Target, an Ig-like domain repeat protein from an unclassified Amycolatopsis: MLTTALLLGFSPAAIAASEGSLSVQPARGATGAQVEVRIVCPEEQPFHFRPLLPVESTALAVSGAVDPLRSTADLPATVRTVPPGRYSVSVRCEGRGGNGLIAYRTLTTTFTVVPKTTAPSTPPPKKPQVPRVPRGGVATGDGTFSAIR

Starting binder, a nanobody: DVQLVESGGGSVQAGGSLRLSCAASGKISSKYAMGWFRQAPGKEREGVAAGYFTEDLTYYADSVKGRFTVSLDNAENTVYLQMNSLKPEDTALYYCAAMVKRVSGNSVSFVVDYWGQGTQVTVSS

The site centres on the target's strands and turn from E94 to T106, with nearby loop residues P46 and F47. Binder D56, T58, Y60 and D62 form backbone hydrogen bonds along this stretch, while binder E55, D62 and K65 form salt bridges with target R105, R96 and E94, respectively. Binder Y59 and V108 meet a hydrophobic patch around target F47 and L101.

Numbering is sequential along each chain, not by antibody convention. All structures and binding changes are computed, not measured in a laboratory. Each round modifies the incumbent, the best design so far.

## Round 1: positions 58 and 59

T58->N + Y59->M is predicted to weaken binding greatly. In the incumbent, T58 pairs with the backbone of target Y104, and Y59 lies against target F47, L101 and A103. The variant cannot be placed reliably. Flexible methionine may replace a flat ring poorly, but either swap could be responsible.

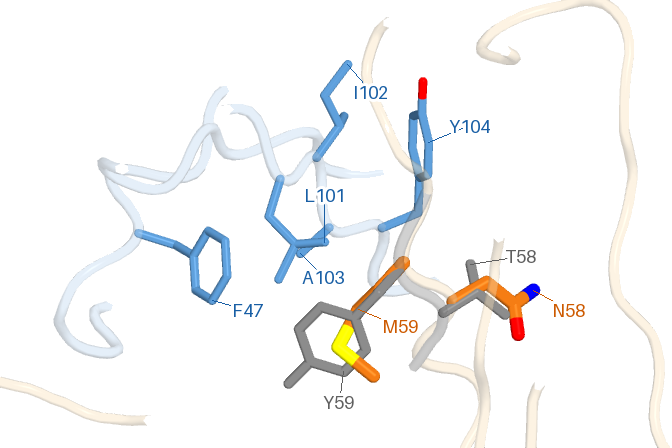
T58->N + Y59->M overlaid on the incumbent's pose near target F47, L101 and Y104, with old side chains gray, new ones orange and target residues blue. Here and below, any dashes link polar atoms that lie close in one sampled model; a bond that most other predictions lack is treated as absent in the text.

## Round 2: positions 59 and 107

With Y59->G + S107->N, predicted affinity falls steeply, and no dependable complex emerges. Glycine removes the side chain covering the hydrophobic patch, whereas S107 only grazes target P46, so the missing ring is the likelier cause.

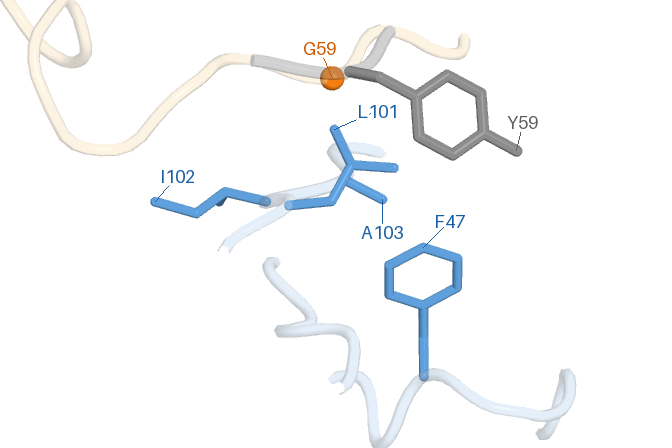
Y59->G overlaid on the incumbent's pose near target F47, L101 and A103.

## Round 3: positions 58 and 59

T58->R + Y59->N gives a far poorer predicted binder, with an uncertain position on the target. Arginine could in principle keep the backbone bond to target Y104, but small, polar asparagine seems ill suited to target F47 and L101. The two effects are not separated.

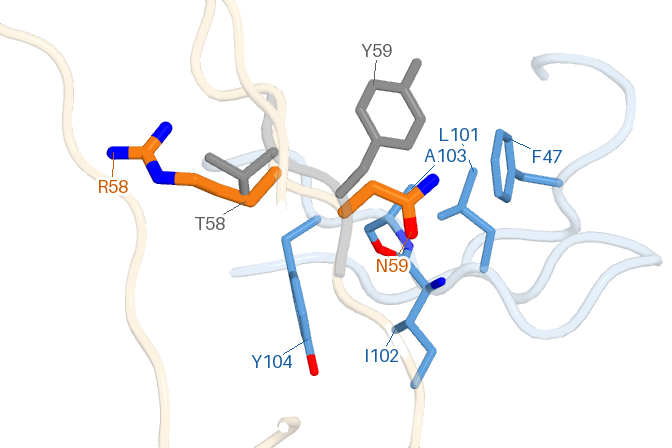
T58->R + Y59->N overlaid on the incumbent's pose near target F47, L101 and Y104.

## Round 4: position 56

D56->E lowers predicted affinity. Glutamate keeps the charge and adds a methylene group. Like aspartate, it rests against target T106 and bonds to its backbone. The binder shifts, but these unchanged contacts do not explain the loss.

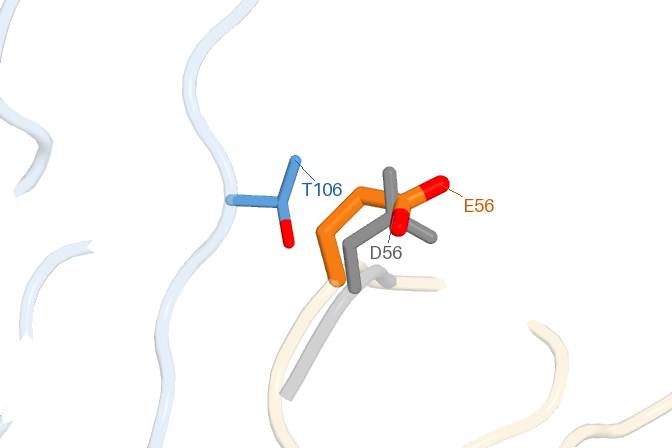
D56->E beside target T106.

## Round 5: position 59

Y59->F is predicted to strengthen binding, and the variant becomes the incumbent. The ring still meets target F47, L101 and A103, now without a hydroxyl, which plausibly suits these nonpolar neighbours. The binder also shifts, loosening the contact between its D56 and target T106.

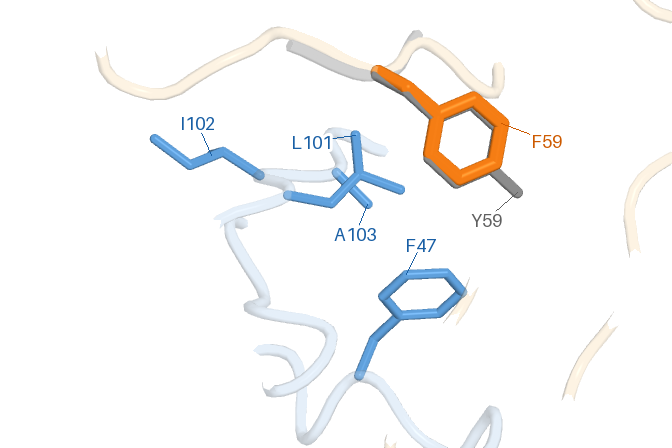
Y59->F beside target F47, L101 and A103.

## Round 6: positions 59 and 107

After F59->N + S107->T, predicted affinity drops sharply, and the binding mode is unresolved. S107 has no steady target contact in the incumbent, so suspicion falls mainly on exchanging the ring at the hydrophobic patch for an amide.

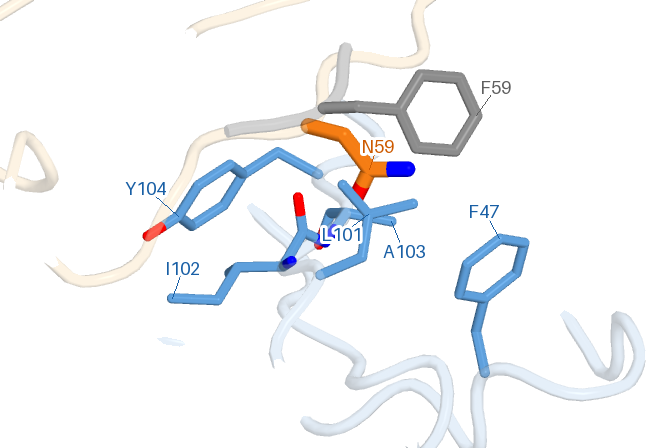
F59->N overlaid on the incumbent's pose near target F47, L101 and A103.

## Round 7: positions 106 and 108

N106->E + V108->H is predicted to weaken binding severely. Binder N106 only brushes the target, but V108 nestles against target P46, F47 and L101 and makes a backbone hydrogen bond to N99. The new contacts cannot be assigned. Histidine may be too bulky or polar here, though the added charge could also matter.

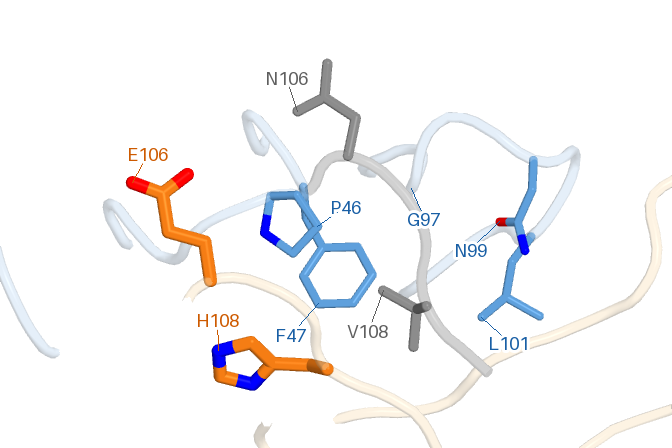
N106->E + V108->H overlaid on the incumbent's pose near target P46, F47, N99 and L101.

## Round 8: positions 57 and 59

L57->H + F59->K makes a much poorer predicted binder, with no trustworthy placement. Both swaps replace hydrophobic contact residues: L57 lies along target R105, and F59 covers the patch. Lysine would bring a charge onto that nonpolar surface, probably at a cost.

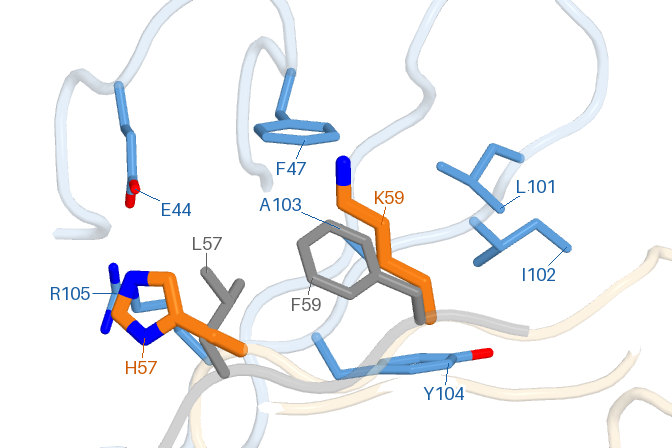
L57->H + F59->K overlaid on the incumbent's pose near target F47, L101 and R105.

## Round 9: positions 59 and 107

With F59->Q + S107->I, predicted affinity falls far below the incumbent's, and the complex is ill defined. Polar glutamine presumably cannot replace the ring against target F47, L101 and A103. Isoleucine at 107, previously without a steady contact, does not compensate.

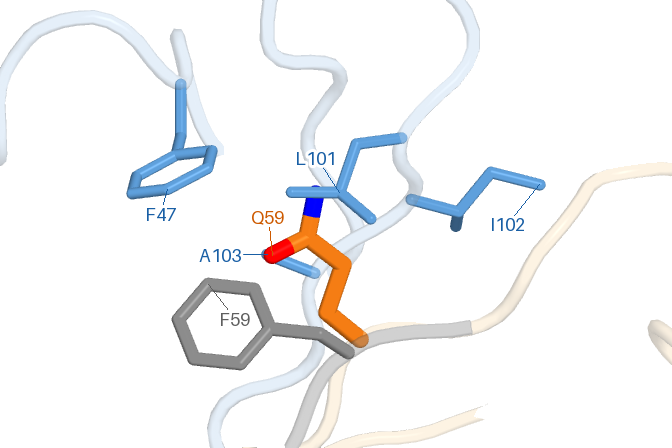
F59->Q overlaid on the incumbent's pose near target F47, L101 and A103.

## Round 10: positions 56 and 104

D56->P + S104->V raises predicted affinity, and both swaps are carried forward. The incumbent's D56 only skims target Y104, R105 and T106, whereas P56 restores close contact and the backbone bond with T106. Proline restricts backbone motion and may hold CDR2 in a shape suited to pairing. Binder residue 104 has no steady contact before or after, so proline is the likelier contributor, although it is not tested alone.

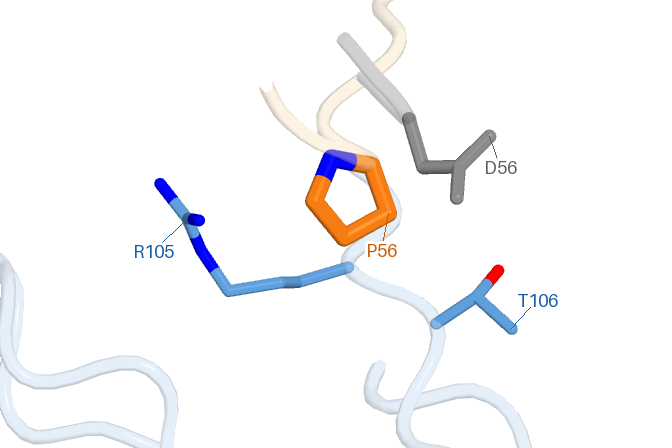
D56->P beside target R105 and T106.

## Round 11: position 108

V108->P leaves predicted affinity about the same, and valine stays. Proline keeps the contacts with target P46, F47 and L101 and the bond to N99. Lacking an amide hydrogen, it gives up valine's backbone bond to target G97, but it lies closely against G97 and N99. These changes may offset each other.

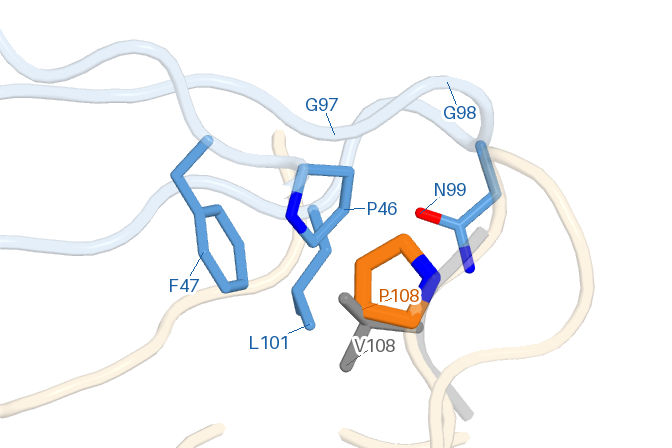
V108->P beside target P46, F47, G97, N99 and L101.

## Round 12: positions 108 and 110

V108->H + F110->W yields a far poorer predicted binder. In the incumbent, V108 sits on the patch and F110 lightly touches target L101. The variant adopts a different pose in which neither new residue holds a steady contact. Both side chains grow, so crowding by either is possible.

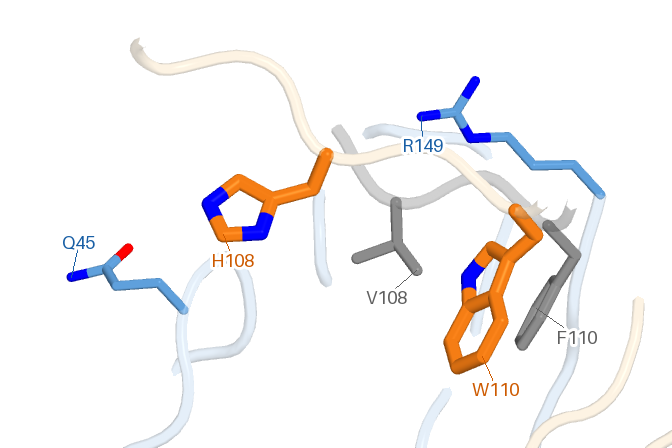
V108->H + F110->W near target Q45 and R149, with the incumbent overlaid on the new pose.

## Round 13: positions 32 and 106

Y32->Q + N106->G is predicted to strengthen binding, and both swaps join the incumbent. Binder residue 32, in CDR1, has no steady target contact in either form. Binder G106 keeps faint contacts with target P46 and G97 and loses the one with G98. The contacts do not explain the gain, though glycine might let CDR3 bend more easily.

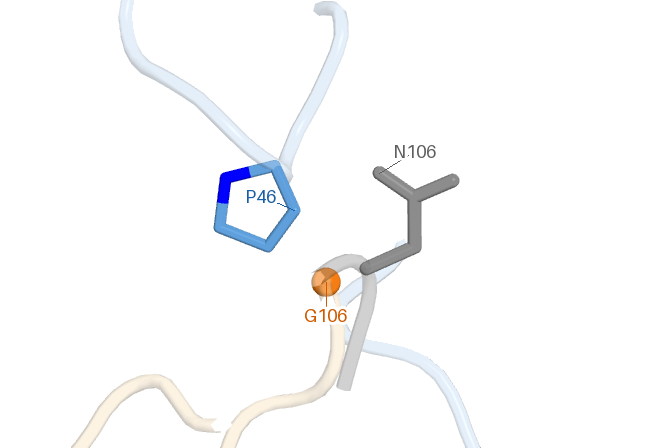
N106->G beside target P46.

## Round 14: position 59

F59->N causes a large fall in predicted affinity and leaves no reliable pose. This single swap isolates what the earlier pairs suggest: replacing the ring with a small amide is enough to disrupt the modelled interface, probably because target F47, L101 and A103 lose their hydrophobic partner.

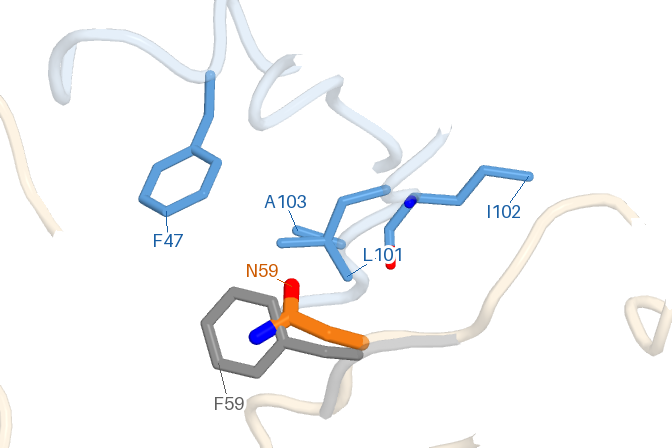
F59->N overlaid on the incumbent's pose near target F47, L101 and A103.

## Round 15: positions 57 and 106

L57->I + G106->L is predicted to weaken binding. Isoleucine retains the contact with target R105, while L106 settles against target P46 and bonds to the backbone of G98. Binder K101 gains a salt bridge with target E44, and binder V108 trades its contact and backbone bond with target G97 for a bond to N99. The added contacts thus bring no net benefit. Rearranging CDR3 or branching the side chain nearer the backbone at 57 may cost more.

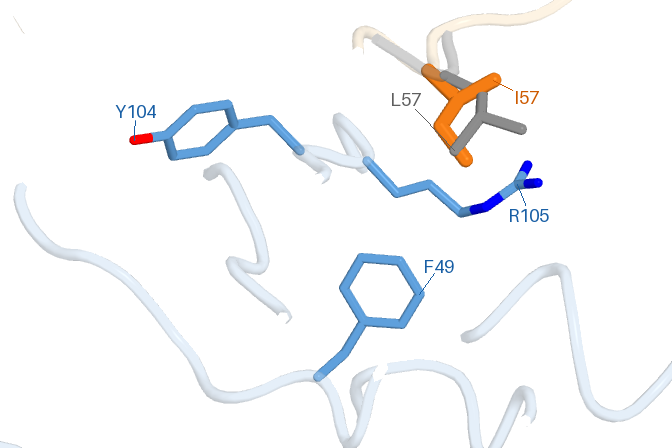
L57->I near target F49, Y104 and R105, with the incumbent overlaid on the new pose.

## Round 16: positions 55 and 110

With E55->Y + F110->H, predicted affinity falls sharply, and the variant's placement is uncertain. Neutral tyrosine cannot reproduce the salt bridge from E55 to target R105. That loss may matter more than the slight contact of F110 with target L101, but neither swap is tested alone.

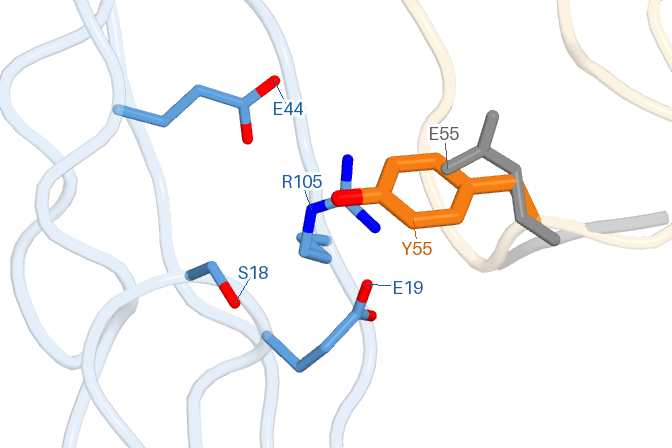
E55->Y overlaid on the incumbent's pose near target E19, E44 and R105.

## The resulting design

The best design comes from round 13 and carries Y32->Q + D56->P + Y59->F + S104->V + N106->G. It is a far better predicted binder than the start, and its interface is modelled with confidence.

Final sequence: DVQLVESGGGSVQAGGSLRLSCAASGKISSKQAMGWFRQAPGKEREGVAAGYFTEPLTFYADSVKGRFTVSLDNAENTVYLQMNSLKPEDTALYYCAAMVKRVVGGSVSFVVDYWGQGTQVTVSS

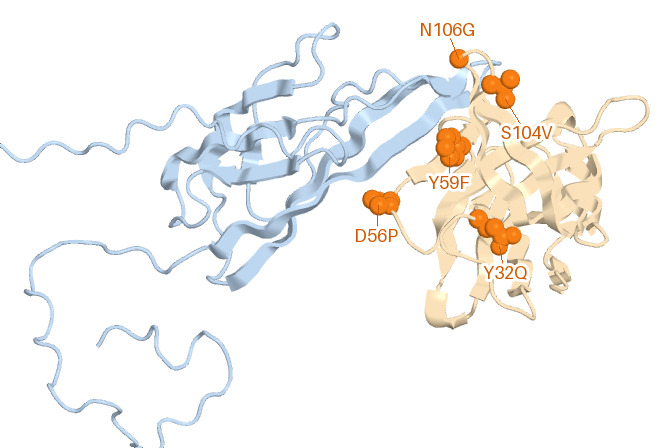
The final complex, with the target pale blue, the binder pale orange and side chains that differ from the start as orange spheres.

The predictions favor a binder whose residues 56, 58, 60 and 62 pair with the backbones of target T106, Y104, I102 and G100. At binder position 56, proline is part of an improved design, while glutamate fares worse than aspartate. The hydrophobic patch calls for an aromatic ring at binder position 59, preferably phenylalanine, and a compact nonpolar residue at 108, either valine or proline.

Around this core, the favored design keeps E55, D62 and K65 opposite target R105, R96 and E94, leucine at 57 against target R105, and glycine at binder position 106. The predictions argue most clearly against asparagine at 59. On the less direct evidence of paired swaps, they also discourage other nonaromatic residues there, histidine at 108, and replacing binder E55 or F110.